The target was a TerB family tellurite resistance protein from Cellulophaga. The site addressed on it was a largely helical surface, rich in glutamates, with leucines and threonines lying among the charges.

Target sequence: MIEEKDVILREVQQLTELLKVLIRKVNDFESNNEASSIEEINVKLKNHFKFSIQELSEMPTENFILVIKNWNEVHHEKMIMLLYLLITKSTETIIPIDKEALIEKTLLLITLLDEKSKTYSIERVQLKNTLQQWS

The binder was an antibody Fv, with residues numbered sequentially along each chain rather than by an antibody convention.

Starting design: VH: QVQLVQSGAEVKKPGASVKVSCKASGYDFLDFDMHWVRQAPGQGLEWMGRIQVVIDLPKYAPRLQDRVTMTRDTSTSTVYMELSSLRSEDTAVYYCARLSRNDSDYWGQGTTVTVSS VL: DVVMTQSPLSLPVTLGQPASISCKSSQSLLRSSGKIGLNWFQQRPGQSPRRLIYEASNRESGVPDRFSGSGSGTDFTLKISRVEAEDVGVYYCMQDRKYPPTFGQGTRLEIK

Predicted starting complex, target first:
Amino acid sequence: MIEEKDVILREVQQLTELLKVLIRKVNDFESNNEASSIEEINVKLKNHFKFSIQELSEMPTENFILVIKNWNEVHHEKMIMLLYLLITKSTETIIPIDKEALIEKTLLLITLLDEKSKTYSIERVQLKNTLQQWS
Amino acid sequence: QVQLVQSGAEVKKPGASVKVSCKASGYDFLDFDMHWVRQAPGQGLEWMGRIQVVIDLPKYAPRLQDRVTMTRDTSTSTVYMELSSLRSEDTAVYYCARLSRNDSDYWGQGTTVTVSS
Amino acid sequence: DVVMTQSPLSLPVTLGQPASISCKSSQSLLRSSGKIGLNWFQQRPGQSPRRLIYEASNRESGVPDRFSGSGSGTDFTLKISRVEAEDVGVYYCMQDRKYPPTFGQGTRLEIK
């Protein structure tokens, strides 16, 4: 017998695995496959999170806060990593990624995860400092 | 109800600085960015910048970025705009505004800054 | 910077007659979401501005239905179907699609 909690846990795990796949895809960027990889990422993000990279970049602060407030902490952490890698690994010439906007969104995610988790993470402090230097 | 209350009028000499405050109430201060817009006498509106309140991150109009500083104090729900090296062209009414694409806009009452020698 | 050009800059109108204000942007204001980063503001004499229209065509809560916005791409229009005395003021278009946000010069509406 499958209970509602078990269905929710499976959905959380499936979304976690999706985010891991997307993170690997960004890690594997090469100049000749960046555009097709970003398009695949946009399709997956839109299907499961209801935004593309560009839509995320354009999203107002108040909308983004509402979108993420009920996210699982693991998904929150994976999204931080995904956006950080997009900022650092994508090239600018093939698809216009608004890096400044992504930096702002990633800082927002880190700040809100820190508040939600009530925990101190050396890794998040280091990411935050790095992103603040780039903004 | 949302309310933005600004500090009072200021008279300054060229070369001085001015710091205008905007106290927010009636909403969760951290959830929204705050914008600053100014209007010289008889002129149109000029966007000066905005601050993302939750992460204390300002972004300024390129023409002003070497002279403007925007900050906030979460304990008092107050945003500040400081403009340095004042010129007579900086004589204007300065507005804070909560501009949202999902909710009504709200504006402070305006703060008149007069720069005269 | 995206240049926002309004016309006319001065608009005398007879009470009860329609008014139309044009705004042209130097760049497309269409977002990837399909929404349009174009707003209309009204500033009555001696008052702070207030937004009338967002996303080119959406009326703010509390704004009379005689106000309407239209347009896409780079060409936008604010219409008032029947001008009333309380409509006197300056109207600004503003884009928030590109950094920095920019306003048009304003259109001063007067009753003649």

In the starting model, heavy-chain CDR-H2 lay along the target helix bearing E100, E104 and L108, while CDR-H1 and CDR-H3 met the stretch from E58 to N63. Light-chain CDR-L1 and CDR-L3 converged on target E58. Each mutant was made from, and compared with, the best design up to that point, termed the reference. All structures were predicted, and effects on binding were computed from the modelled interfaces rather than measured.

## Light-chain R31F

The light-chain mutation R31F, in CDR-L1, strengthened predicted binding. The arginine had only grazed target E58, forming no salt bridge despite its complementary charge, whereas the phenylalanine rested against that residue. A glutamate has nonpolar methylene groups behind its carboxylate, and a flat ring may have covered these particularly well. This mutant became the reference.

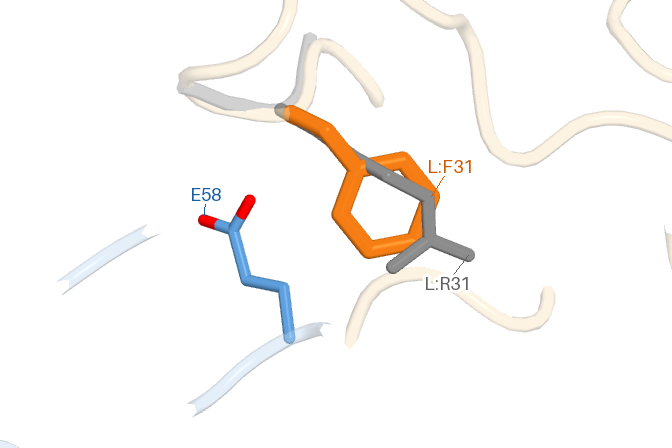
Light-chain R31F beside target E58, with the old side chain in gray, the new one in orange and the target in blue. These views use one predicted model apiece and draw its polar contacts as dashes; only those that persist from model to model count as bonds in the text.

## Heavy-chain D33S

Predicted affinity was far lower with heavy-chain D33S in CDR-H1. The aspartate had formed a hydrogen bond to target T61, but the serine mutant could not be placed on the target with confidence, so its contacts could not be interpreted. The shorter, neutral side chain possibly failed to supply an anchor that positioned the loop. The reference kept its aspartate.

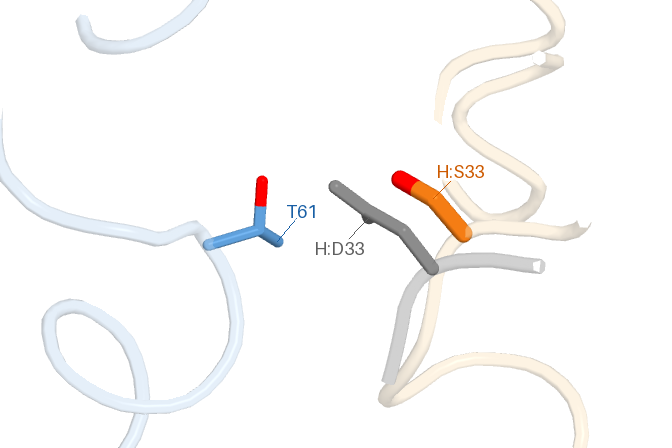
Heavy-chain D33S, shown with target T61.

## Heavy-chain D31W

Heavy-chain D31W, also in CDR-H1, left predicted binding essentially unchanged. The aspartate had made glancing contact with target T61, E62 and I65, and the tryptophan lay against I65 and L112. An indole is a chemically reasonable partner for these hydrophobic residues, and the contacts did not explain why it brought no benefit. The mutation was not retained.

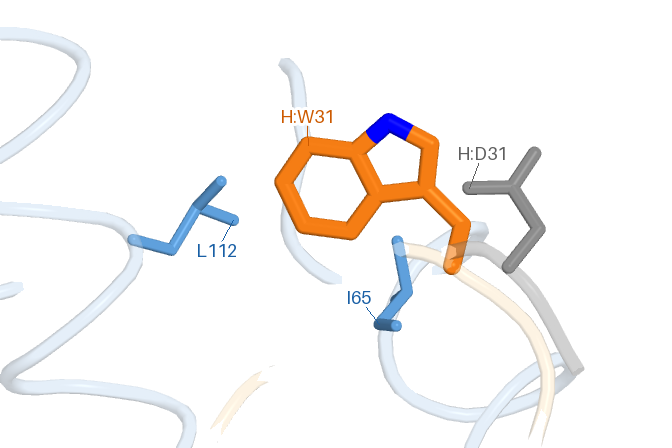
Heavy-chain D31W near target I65 and L112.

## Heavy-chain S100K

In CDR-H3, heavy-chain S100K had a negative predicted effect. The serine's hydrogen bond to target E62 gave way to simple packing by the lysine, with no salt bridge. Heavy-chain R101 also lost its hydrogen bond to the target E58 backbone, as did heavy-chain N102 with target N63. Meanwhile, heavy-chain D33 gained packing and a backbone hydrogen bond with target E62, at the price of bringing like charges together. The long lysine appeared to disturb an arrangement suited to a small hydroxyl, and the reference was unchanged.

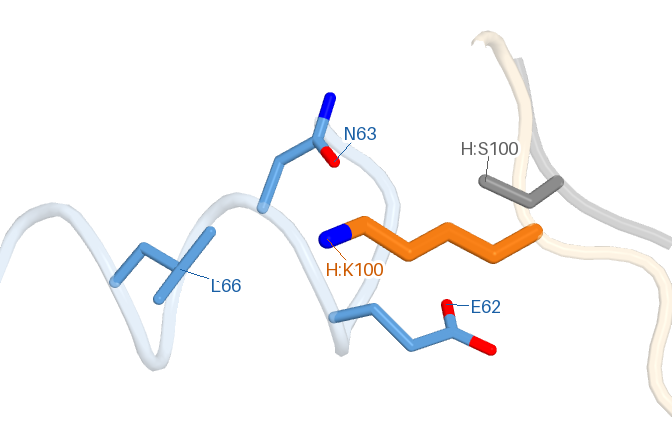
Heavy-chain S100K with target E62, N63 and L66.

## Heavy-chain D103F

The CDR-H3 mutant carrying heavy-chain D103F had higher predicted affinity. The aspartate had made no consistent contact with the target, while the phenylalanine settled against target E62. The gain could have come from this added packing, from removing a negative charge near an acidic surface, or from both. The mutation was carried forward alongside light-chain R31F.

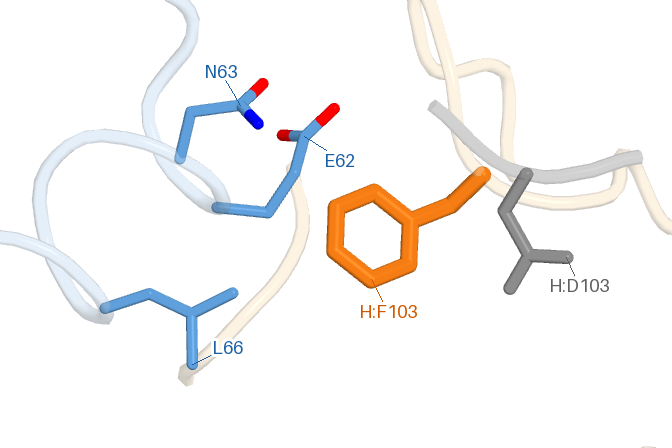
Heavy-chain D103F, drawn with target E62, N63 and L66.

## Light-chain S32G

Light-chain S32G, in CDR-L1, made predicted binding much weaker. The serine had touched target Q54 and hydrogen-bonded to target E58 through its side chain as well as its backbone. Glycine preserved only the backbone interaction, and new packing between heavy-chain N102 and target N63 did not compensate. Loss of the hydroxyl was the likely cause, perhaps compounded by the flexibility that glycine gives a loop. The serine was kept.

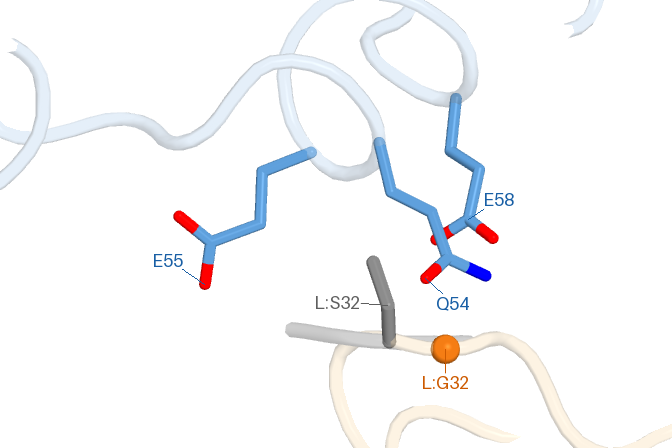
Light-chain S32G alongside target Q54, E55 and E58.

## Light-chain F31I

The predicted effect of light-chain F31I was strongly negative. Like the phenylalanine it replaced in CDR-L1, the isoleucine lay against target E58, so the contacts alone did not account for the drop. Hydrophobicity was evidently insufficient here, and a side chain branched close to the backbone may have fitted less well than a planar ring. Phenylalanine remained in the reference.

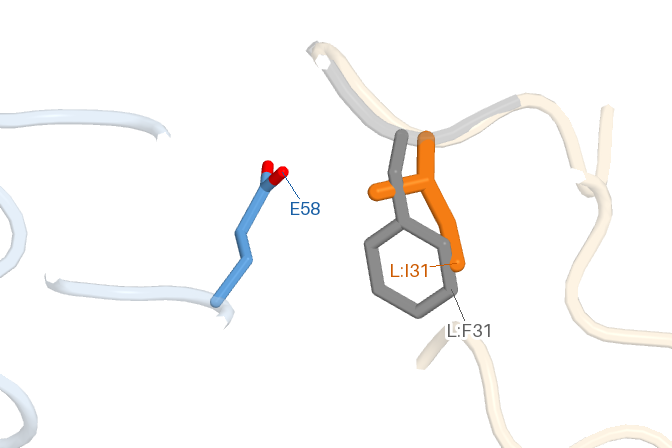
Light-chain F31I next to target E58.

## Heavy-chain Q52N

Shortening a CDR-H2 amide through heavy-chain Q52N gave stronger predicted binding. The glutamine had hydrogen-bonded to target T61 and E104, and the asparagine kept only the bond to E104. However, heavy-chain V54 now reached target T111, and heavy-chain I55 met target E104. The shorter side chain may have let the loop sit more closely on the helix, outweighing both the lost bond and a new like-charge approach between heavy-chain D33 and target E104. This mutant was adopted as the reference.

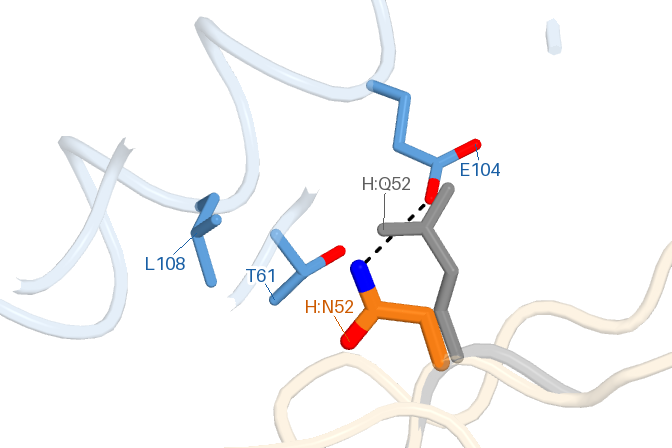
Heavy-chain Q52N with target T61, E104 and L108.

## Light-chain F31R

Restoring the original CDR-L1 residue with light-chain F31R lowered predicted affinity. Packing against target E58 dwindled to a marginal contact, and neighbouring light-chain S32 lost its backbone hydrogen bond to the same glutamate. This agreed with the earlier comparison of the two residues and suggested that the ring also helped to position the adjacent backbone. The reversion was discarded.

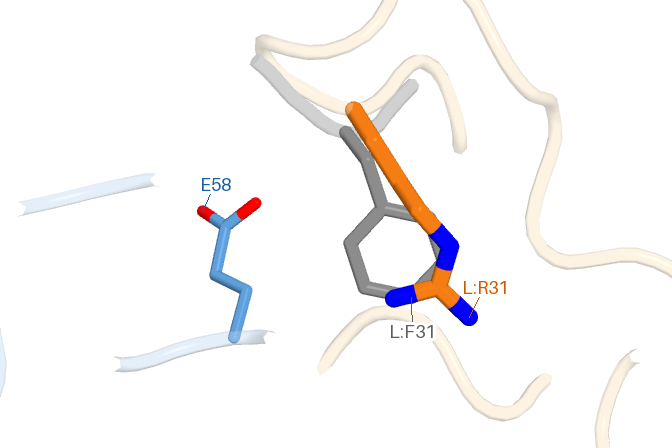
Light-chain F31R, shown with target E58.

## Heavy-chain V54E

Heavy-chain V54E, in CDR-H2, was about neutral in its predicted effect. The glutamate maintained the valine's contacts with target L108 and T111 and extended to L112, but its carboxylate came close to that of target E115. The benefit of a longer side chain was plausibly cancelled by repulsion at its tip. The reference retained valine.

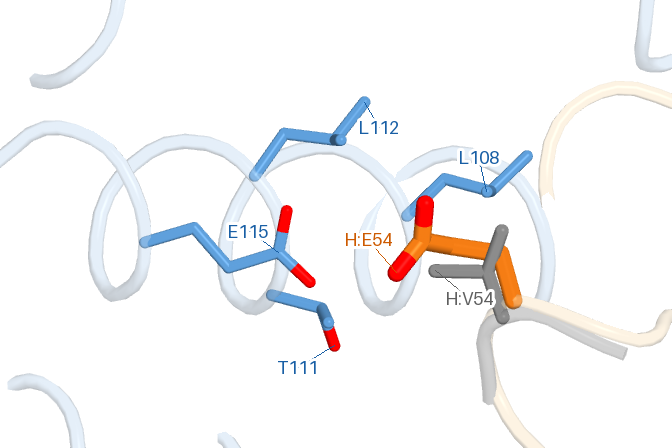
Heavy-chain V54E among target L108, T111, L112 and E115.

## Heavy-chain R101K

Predicted binding was weaker for heavy-chain R101K in CDR-H3. The arginine had rested on target P60, donated a hydrogen bond to the backbone of target E58 and, in this reference, bonded through its own backbone to target E62. Lysine retained only the proline contact. Positive charge alone was therefore not enough, and the flexible lysine may have been a poor substitute for the broad, flat guanidinium group. The mutation was not kept.

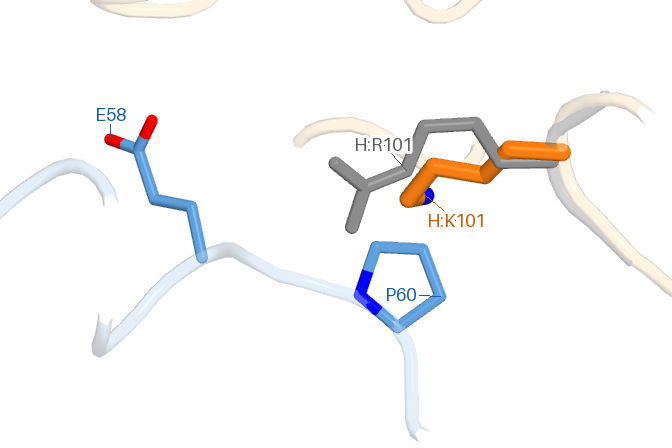
Heavy-chain R101K near target E58 and P60.

## Heavy-chain R50E

The charge reversal heavy-chain R50E, in CDR-H2, led to lower predicted affinity. The arginine's salt bridge to target E104 disappeared, and the glutamate found no lasting partner on the target. Heavy-chain K59 formed a new bridge to target E104, but heavy-chain I55 lost contact with target T111. The lysine apparently could not make up for the missing arginine, which stayed in the reference.

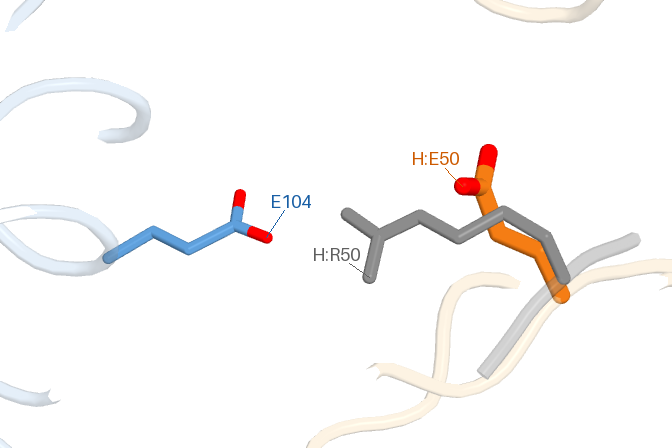
Heavy-chain R50E, drawn with target E104.

## Heavy-chain V54R

Heavy-chain V54R had a positive predicted effect. Like the glutamate tried at this CDR-H2 position, arginine added target L112 to the valine's contacts with L108 and T111, but it also formed a salt bridge with target E115. Since both long side chains covered the same residues, the complementary charge was the most likely source of the advantage. This mutant became the reference.

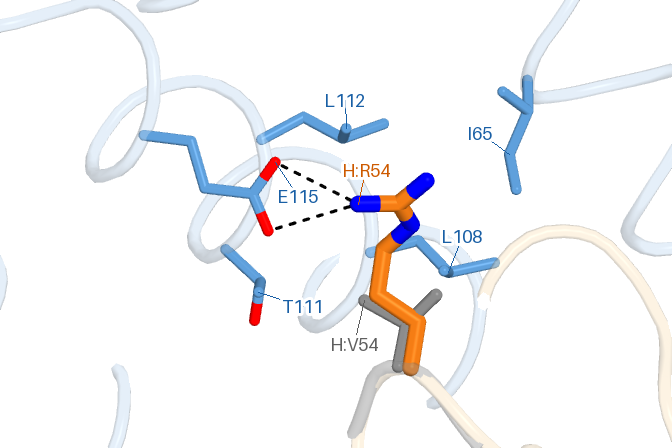
Heavy-chain V54R with target I65, L108, T111, L112 and E115.

## Heavy-chain R101Y

With heavy-chain R101Y in CDR-H3, predicted affinity stayed about level. Tyrosine preserved the contact with target P60 but not the hydrogen bond to the target E58 backbone. Elsewhere, heavy-chain N102 gained a hydrogen bond to target N63, while heavy-chain K59 lost its salt bridge to target E100. Because tyrosine and lysine both lacked the E58 bond, its loss could not by itself explain the lysine result. A planar group over the proline may have mattered more, or the new bond to N63 may have compensated. Arginine was retained.

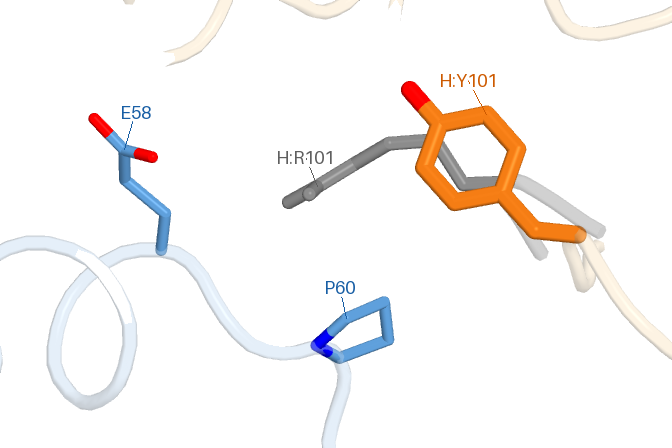
Heavy-chain R101Y beside target E58 and P60.

## Heavy-chain L57V

Heavy-chain L57V, in CDR-H2, made no appreciable difference to predicted binding. Valine contacted target E104 and S135, as leucine had. Heavy-chain N52 and I55 lost packing with target E104 and T111, respectively, while the like-charge approach of heavy-chain D33 to target E104 was relieved. These changes may have offset one another, and the mutation was not carried forward.

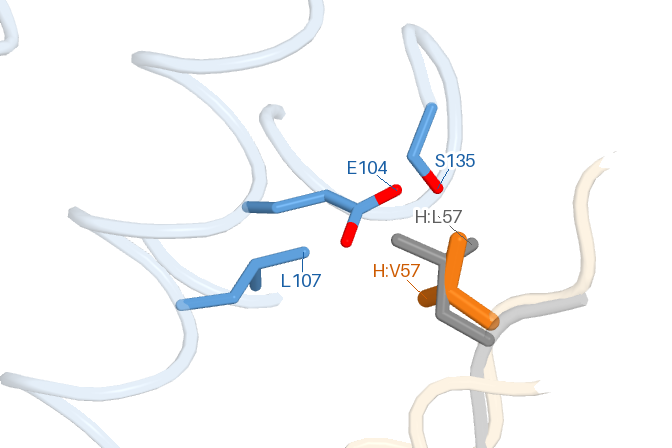
Heavy-chain L57V, shown with target E104, L107 and S135.

## Light-chain S33D

The CDR-L1 mutation light-chain S33D left predicted affinity much as it was. The serine had only brushed target E55 and E58, whereas the aspartate lay against E55. Contact between acidic side chains offers little chemical complementarity, which may explain why the closer approach did not help. The reference was unchanged.

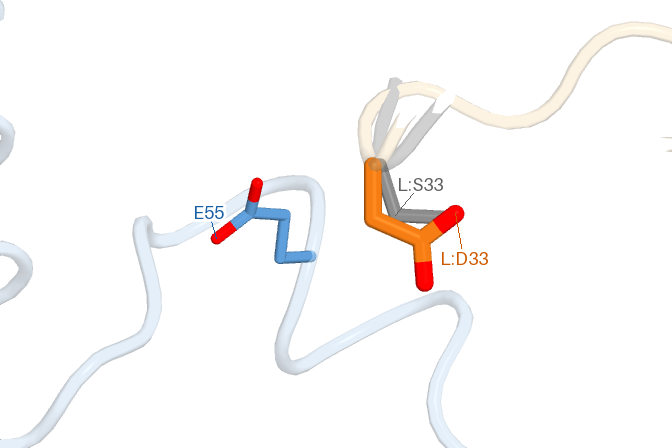
Light-chain S33D next to target E55.

## The final design and the preferences of the site

The best design overall was the reference established by heavy-chain V54R, which also carried light-chain R31F and heavy-chain Q52N and D103F. Its predicted binding was far stronger than that of the starting design, and its interface was modelled with confidence.

Final design: VH: QVQLVQSGAEVKKPGASVKVSCKASGYDFLDFDMHWVRQAPGQGLEWMGRINVRIDLPKYAPRLQDRVTMTRDTSTSTVYMELSSLRSEDTAVYYCARLSRNFSDYWGQGTTVTVSS VL: DVVMTQSPLSLPVTLGQPASISCKSSQSLLFSSGKIGLNWFQQRPGQSPRRLIYEASNRESGVPDRFSGSGSGTDFTLKISRVEAEDVGVYYCMQDRKYPPTFGQGTRLEIK

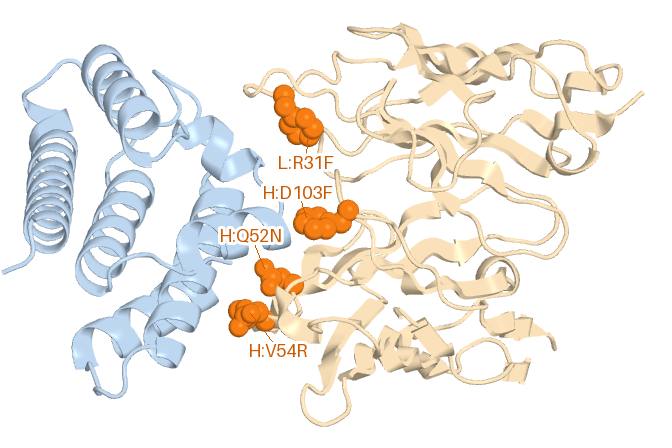
The final complex, with the target in pale blue, the binder in pale orange and the side chains that differ from the start as orange spheres.

Along the target helix from E100 to E115, the predictions favoured basic side chains placed to form salt bridges. Heavy-chain R50 paired with target E104, and heavy-chain R54 crossed the leucine patch to reach target E115. A short amide was preferred at heavy-chain position 52. Heavy-chain I55 and K59 supplied further packing and a bridge to target E100, although neither was varied.

Around target E58 to E62, the predictions instead favoured aromatic packing and small hydrogen-bonding groups. Phenylalanine suited light-chain position 31 and heavy-chain position 103, each against a target glutamate, while light-chain S32, heavy-chain D33 and heavy-chain S100 provided hydrogen bonds to target E58, T61 and E62, respectively. Heavy-chain position 101 accepted arginine or tyrosine over target P60. Heavy-chain positions 31 and 57 and light-chain position 33 tolerated the substitutions tried, without gain.

The changes to avoid, by these predictions, were trimming away the hydrogen-bonding groups of heavy-chain D33 or light-chain S32, replacing the light-chain F31 ring with isoleucine or arginine, reversing the charge of heavy-chain R50, and introducing lysine at heavy-chain position 100 or 101. Acidic as this surface was, added positive charge improved predicted binding only where it formed a salt bridge.